Mutating a minibinder against an Hpt domain

The target is an Hpt domain-containing protein from Lachnospiraceae.

Target sequence: MDFLEAMQKIVPDVNRTLCRFSGNQKLWERFVKKFGDDPSYSDLGKAVEENDEEGIERMAHTLKGVAANMGFDPLSEACAKLVSAVRSKKTEEYAEDWTVIQEQHGKIMDVIKDL

Starting binder sequence: SDARIETFIALIERAVREDDFEGARELQDALFSRFDDDKDRVERAFGRRLAENPEILDRLLDEFMRRAAELSDEYRARFFRLAAIAQSYIEARQ

Predicted structure:
């Protein structure tokens, strides 16, 4: 699958994101490959499992930023919701917010695994 | 080429090799502040050096990913420009 075709499936605004990378598709590809190896998603999952609120906030905040830079806006928004829940001490929301993050992350990984 | 620019870049590369990423950021800020009337030349020189030292570029990319939410908008925009220049030099050699 062509890289830009793949990004159309998981990046809402491909043109804006490509402009962020100065129109350099190979640079964007390089970042997407590093996203696939980024430990913040798995570290977030461990923090959620352990109910480590500081870890959840830190890792969700990191993943939010990483996702935003790549153009993965749905994942970034999902991470922002979990960050807000932790800061507001809405412990009952953590599991559902994490589920949405897992769903969005999985969609991205399903697309980029074959690049 | 300007020897002062090259000296700053060498110090940044050393800081990166020593995992002193805060020092590397401070040196980058000093470099761009010192030559604020000639940012294009600085960006081209730094981008070329990153292309010549892909280990340094790779370490900076990893640090950028790790600290993405904490970096200022100005630093992020500058880093994307530097990385794009470096990537263009890499592509031209292939």
């Amino acid at each position: 699958m062509d890289f830009l075709e793949a990004m159309q499936k998981i990046v809402p605004d491909v043109n804006r994101t490509l402009c962020r990378f100065s129109g350099n598709q190979k640079l964007w590809e390089r970042f997407v490959k590093k996203f696939g190896d980024d430990p913040s998603y798995s570290d977030l999952g461990k923090a959620v499992e352990e109910n480590d609120e500081e870890g959840i906030e830190r890792m969700a905040h990191t993943l939010k930023g990483v996702a935003a830079n790549m153009g993965f806006d749905p994942l970034s928004e999902a991470c922002a919701k979990l960050v807000s829940a932790v800061r507001s001490k809405k412990t009952e929301e953590y599991a559902e917010d994490w589920t949405v993050i897992q769903e969005q992350h999985g969609k991205i990984m399903d697309v980029i695994k074959d690049l | 080429s300007d020897a002062r620019i090259e000296t700053f870049i060498a110090l940044i590369e050393r800081a990166v090799r020593e995992d002193d990423f805060e020092g590397a950021r401070e040196l980058q800020d000093a470099l761009f502040s010192r030559f604020d009337d000639d940012k294009d030349r600085v960006e081209r020189a730094f981008g070329r050096r990153l292309a010549e030292n892909p280990e340094i570029l790779d370490r900076l990319l990893d640090e950028f990913m790790r600290r993405a939410a904490e970096l200022s908008d100005e630093y992020r925009a500058r880093f994307f420009r530097l990385a794009a220049i470096a990537q263009s030099y890499i592509e031209a050699r292939q």

No experiment backs what follows: the structures and the binding outcomes are all computed predictions.

We begin with L61Y/A69S, both in the binder's fourth helix. Leu61 lies against target Arg30, Phe31 and Lys34, and Ala69 against target His61. The pair is predicted to be deleterious, so the starting sequence remains our working design. Tyr61 hydrogen-bonds to the Phe31 backbone and Ser69 to His61, but Tyr61 misses Arg30, binder Phe64 and Met65 leave Phe31, and Met65 also leaves target Phe35. The new hydrogen bonds probably cannot repay the disturbed hydrophobic packing.

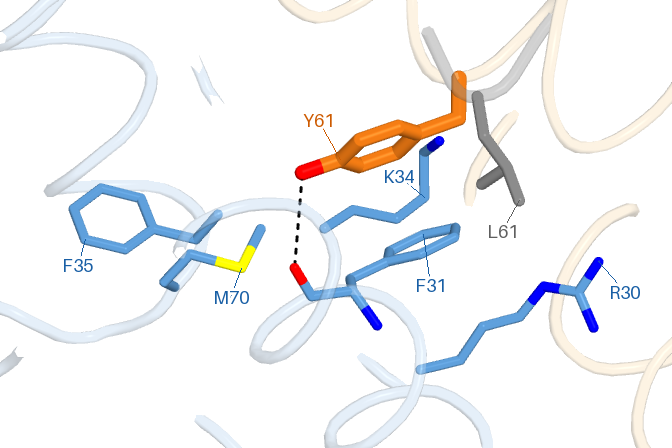
L61Y near target Arg30, Phe31, Lys34, Phe35 and Met70, with the old side chain gray, the new one orange and target residues blue. In every panel, a dashed line is a polar contact in that particular model; the text goes by what most predictions agree on, which may be fewer bonds.

P54E changes a proline early in the fourth helix that only grazes target Arg30. This mutant is predicted to bind more tightly and becomes the working design. Glu54 forms a salt bridge with Arg30, and in the fifth helix, binder Ser88 and the backbone of Ala84 gain hydrogen bonds to target Asn24. Placing a negative charge beside the arginine is the likely source of the gain.

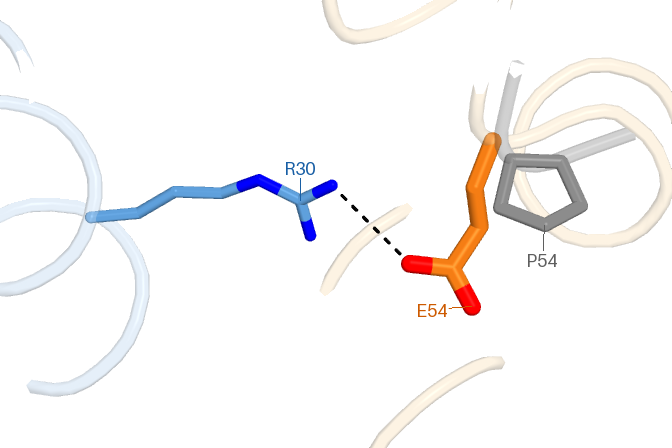
P54E beside target Arg30.

In A68K, the binder residue replaced is a small one resting on target Gly65 and Val66. The result is a large predicted loss, and Ala68 stays. Lys68 hydrogen-bonds to the Gly65 backbone and reaches target Asn69, while binder Ala84 loses its bond to Asn24. Glycine lets a neighboring helix approach closely, and a long, charged side chain may be hard to accommodate there.

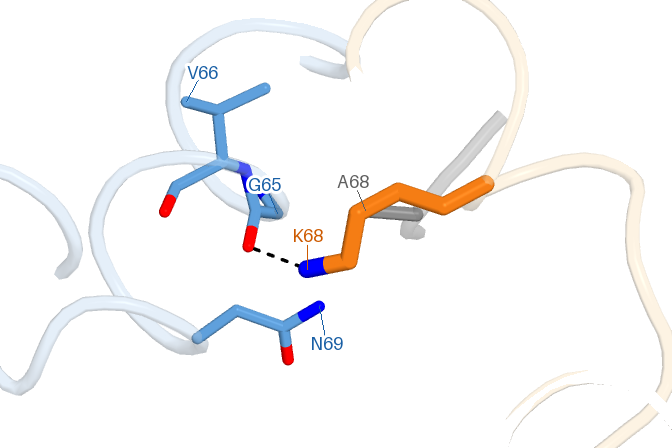
A68K with target Gly65, Val66 and Asn69.

L61W/F80W alters Leu61 again, along with Phe80 in the fifth helix, which contacts target Arg20, Phe21, Phe31 and Asn69. The mutant is expected to be a much weaker binder and is set aside. Trp61 trades Arg30 for target Met70, and Trp80 loses Arg20. Binder Phe64 and Met65 come away from Phe31, and binder Asp58 loses its salt bridge to Lys34. The bulky rings seem to crowd their neighbors, though we cannot divide the blame between them.

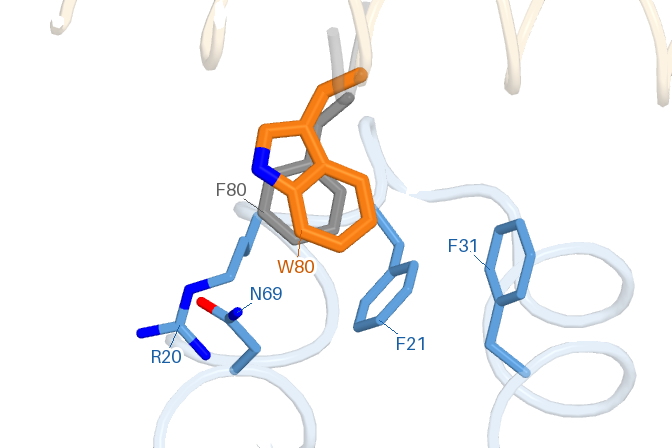
F80W with target Arg20, Phe21, Phe31 and Asn69.

F80V changes the same phenylalanine alone, this time to something smaller. It is predicted to be neutral, and the working design keeps Phe80. Of the old partners, Val80 retains only Phe21, while binder Asp62 gains contact with target Lys34. Evidently an aromatic ring is not essential at position 80, despite how much of the target it touches.

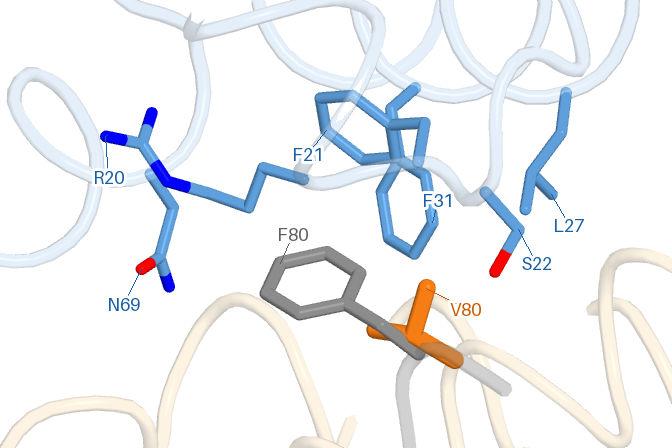
F80V among target Arg20, Phe21, Ser22, Leu27, Phe31 and Asn69.

Near the end of the fifth helix, E91L replaces a glutamate lying against target Lys26. Binding is predicted to weaken, so the glutamate is retained. Leu91 touches the same lysine, and the contacts alone do not explain the difference. A negative charge near Lys26 may help even without a salt bridge.

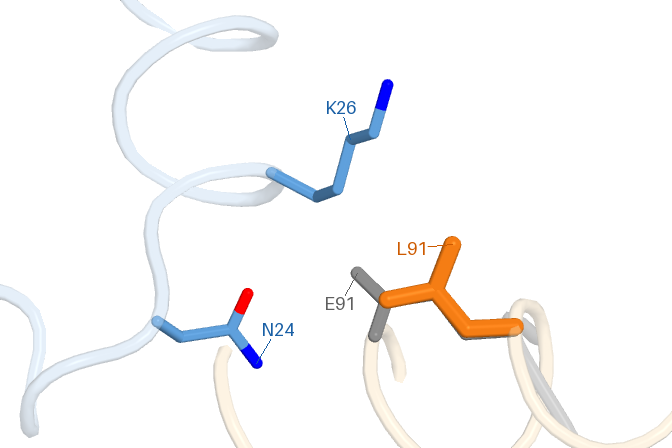
E91L near target Asn24 and Lys26.

L61N/A83E pairs another change to Leu61, the neighbor of Arg30, Phe31 and Lys34, with one to Ala83, which sits against target Leu27. Together they are predicted to be strongly deleterious, and neither is kept. Glu83 forms a salt bridge with Arg30, but binder Glu54 and Asp58 lose theirs to it, and Asn61 no longer reaches it. The new acid may simply compete for an arginine that is already engaged, while both mutations put polar groups against hydrophobic surface.

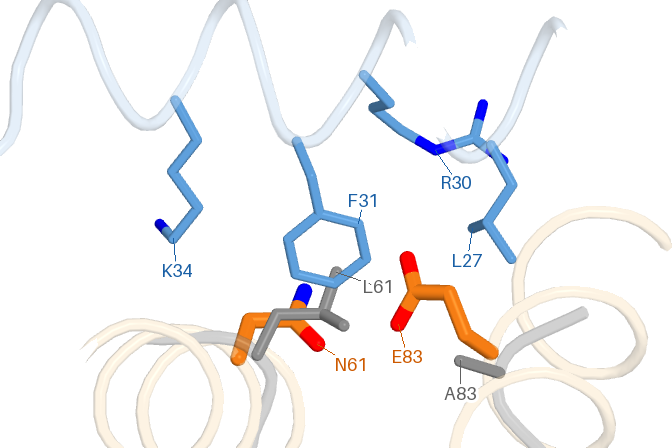
L61N/A83E with target Leu27, Arg30, Phe31 and Lys34.

Next comes A84K, at the binder alanine whose backbone hydrogen-bonds to target Asn24. This mutant is predicted to bind far more weakly and is dropped. Lys84 touches target Ser22 instead of bonding to Asn24. Farther away, the bridge from binder Asp58 to Lys34 breaks, and binder Met65 and Ala68 lose Val66 and Gly65, respectively. Such scattered changes suggest that a long side chain here shifts the whole binder.

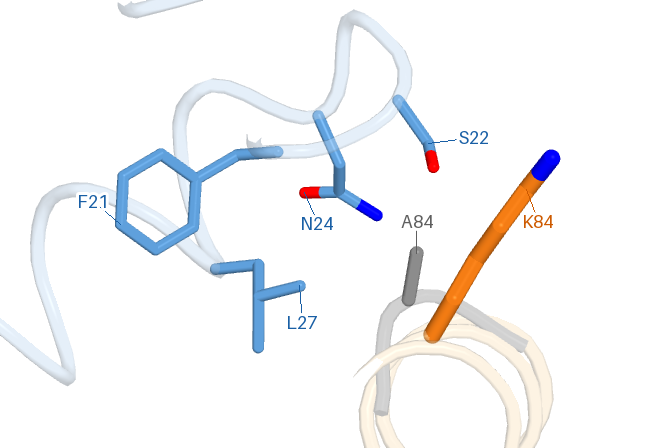
A84K with target Phe21, Ser22, Asn24 and Leu27.

D58S/E91R replaces two binder acids: Asp58, which forms salt bridges with target Arg30 and Lys34, and Glu91, beside target Lys26. A large loss is predicted, so both acids stay. Ser58 offers only a hydrogen bond to Lys34, Arg91 scarcely reaches Asn24 and Lys26, and binder Ala84, Gln87 and Ser88 all let go of Asn24. Removing negative charge and adding positive charge probably suits this basic surface poorly.

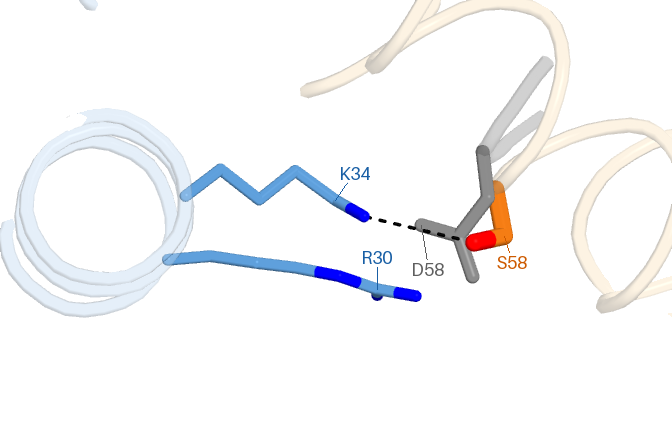
D58S with target Arg30 and Lys34.

In M65V/A84M, the original binder residues are Met65, which contacts target Phe31, Phe35 and Val66, and Ala84, with its backbone bond to Asn24. The mutant is expected to be a far weaker binder and is not adopted. Its position on the target cannot be modelled reliably, so we have no new contacts to read. Valine may be too short for the hydrophobic patch, or methionine too long for position 84, as lysine appeared to be.

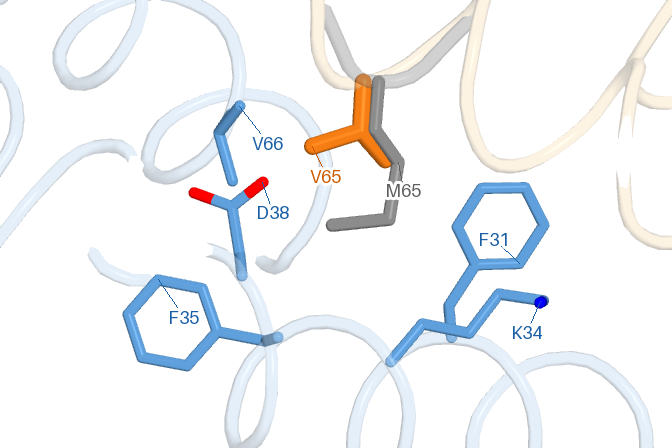
M65V, laid onto the earlier design's pose, with target Phe31, Lys34, Phe35, Asp38 and Val66.

D62F/R66Q acts on the fourth helix, where Asp62 forms a salt bridge with target Lys34 and Arg66 just brushes target Thr62. The pair is predicted to be highly deleterious, leaving the working design unchanged. Phe62 lies against target Asp38 and Pro39, and Gln66 hydrogen-bonds to that aspartate. The salt bridge is gone, however, and binder Leu61, Ala68 and Ala69 lose Lys34, Gly65 and His61, respectively. The helix appears to exchange its established seating for less useful contacts.

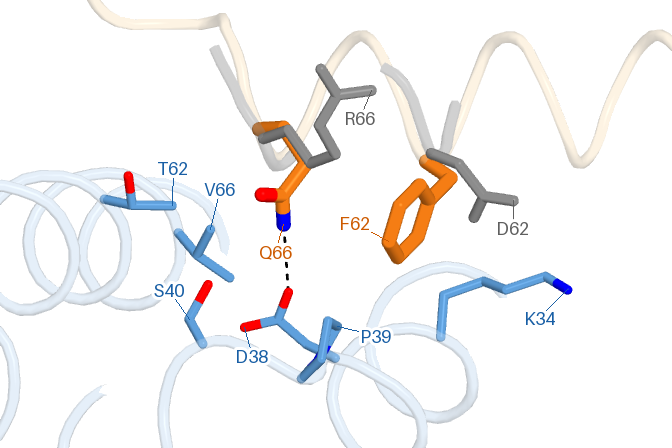
D62F/R66Q with target Lys34, Asp38, Pro39, Ser40, Thr62 and Val66.

L57F/F80L changes binder Leu57, now only marginally in contact with target Arg30, and binder Phe80, which meets Arg20, Phe21, Phe31 and Asn69. Here we get a predicted gain, and both mutations enter the working design. Phe57 settles against Arg30, while Leu80 keeps the old partners except Asn69. An aromatic ring is a good neighbor for arginine, and leucine may fill its site adequately with less bulk. Neither mutation is tested alone, so the credit belongs to the pair.

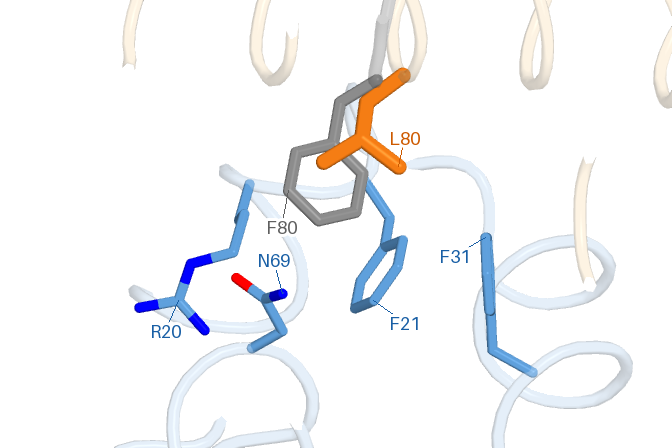
F80L with target Arg20, Phe21, Phe31 and Asn69.

D62W/A83I returns to binder Asp62, the salt-bridge partner of Lys34, and binder Ala83, next to Leu27. Predicted binding is much weaker, and we keep neither change. Trp62 spreads over target Lys34, Phe35, Asp38 and Val66, and Ile83 adds Phe31. Yet the salt bridge disappears, binder Leu80 leaves Phe21, and binder Ala84 and Gln87 leave Asn24. The added bulk plausibly displaces the fifth helix, so touching more residues locally need not improve the overall fit.

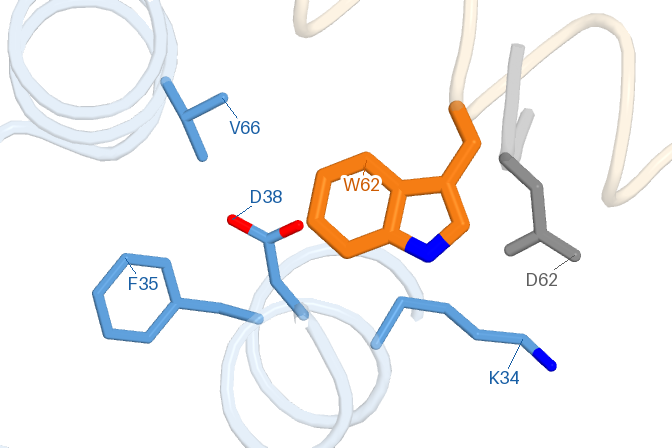
D62W with target Lys34, Phe35, Asp38 and Val66.

F64Y/A68V involves adjacent turns of the fourth helix, with Phe64 against target Phe31 and Ala68 against target Gly65 and Val66. The combination is predicted to be beneficial and is carried into the working design. Tyr64 keeps Phe31 and hydrogen-bonds to target Asn69, Val68 also reaches Asn69, and binder Met65 gains target Met70. Both mutations seem to extend the existing fit, though their separate effects are unknown. Unlike lysine, valine is compact and nonpolar, which may explain why position 68 accepts it.

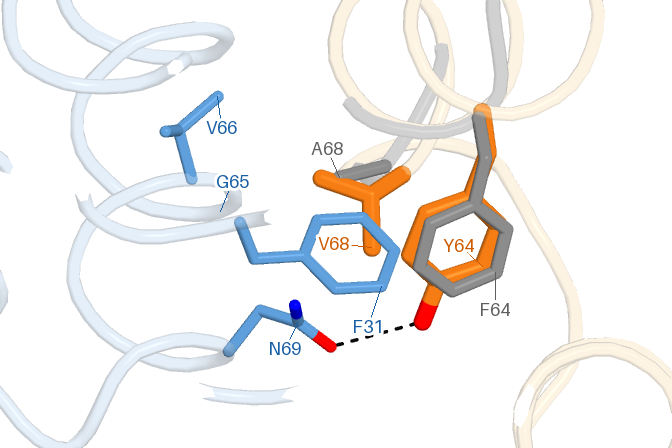
F64Y/A68V with target Phe31, Gly65, Val66 and Asn69.

D38E/R59K changes the binder's own Asp38, in a loop, and Arg59, in the fourth helix, neither of which touches the target consistently. The prediction is neutral, and the working design stands. The replacements also make no lasting contact, although binder Asp58 loses some packing against Lys34. Little effect is what we would expect from charge-preserving swaps outside the interface.

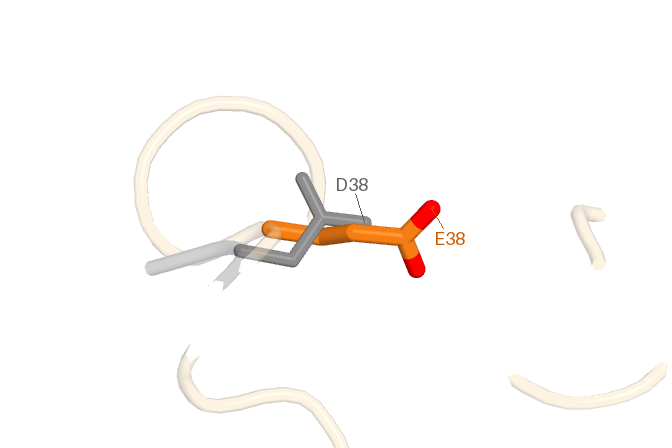
D38E on the binder, with no target residue close enough to be drawn.

N53D/E70D alters binder Asn53, in a loop, and Glu70, in the fourth helix, both without a stable target partner. This mutant is predicted to bind about as tightly as the working design and is not taken forward. Asp53 stays clear of the target, while Asp70 hydrogen-bonds to target His61. A bond at the exposed rim probably gains little over bonding to water.

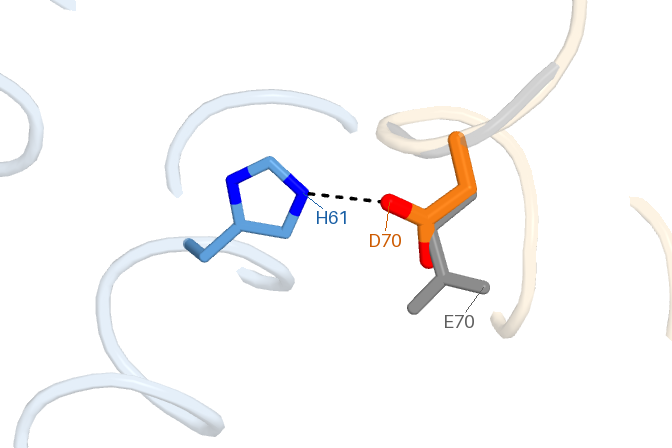
E70D beside target His61.

The best design overall therefore carries P54E/L57F/F64Y/A68V/F80L. It is predicted to bind far more tightly than the starting design, and its interface is modelled with confidence.

Final binder sequence: SDARIETFIALIERAVREDDFEGARELQDALFSRFDDDKDRVERAFGRRLAENEEIFDRLLDEYMRRVAELSDEYRARFLRLAAIAQSYIEARQ

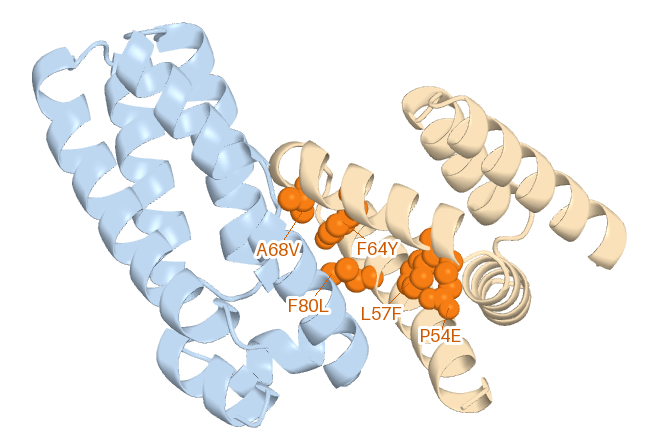
The final complex, with the target pale blue, the binder pale orange and side chains that differ from the start as orange spheres.

For this target, the predictions favor a closely fitted hydrophobic center on Phe31, supplied by binder Leu61, Tyr64, Met65 and Leu80. Met65 extends to target Phe35 and Met70, and the Tyr64 hydroxyl bonds to target Asn69. Position 80 suits a medium-sized hydrophobic residue, and position 68 a compact nonpolar one facing target Gly65 and Val66. Around this center, the predictions favor acids at binder positions 54, 58 and 62 for target Arg30 and Lys34, an aromatic ring at 57 against Arg30, and glutamate at 91 near target Lys26. Alanines at binder positions 83 and 84 appear to let the fifth helix sit close to target Leu27 and Asn24, where binder Gln87 and Ser88 add contacts.

The predictions argue against lysine at binder positions 68 or 84 and against giving up the acid at 91. Replacing Leu61 or Met65, removing the acids at 58 or 62, and enlarging Ala83 also look unfavorable, although that evidence comes only from double mutants. Above all, they discourage adding a new contact at the cost of the packing and salt bridges already in place.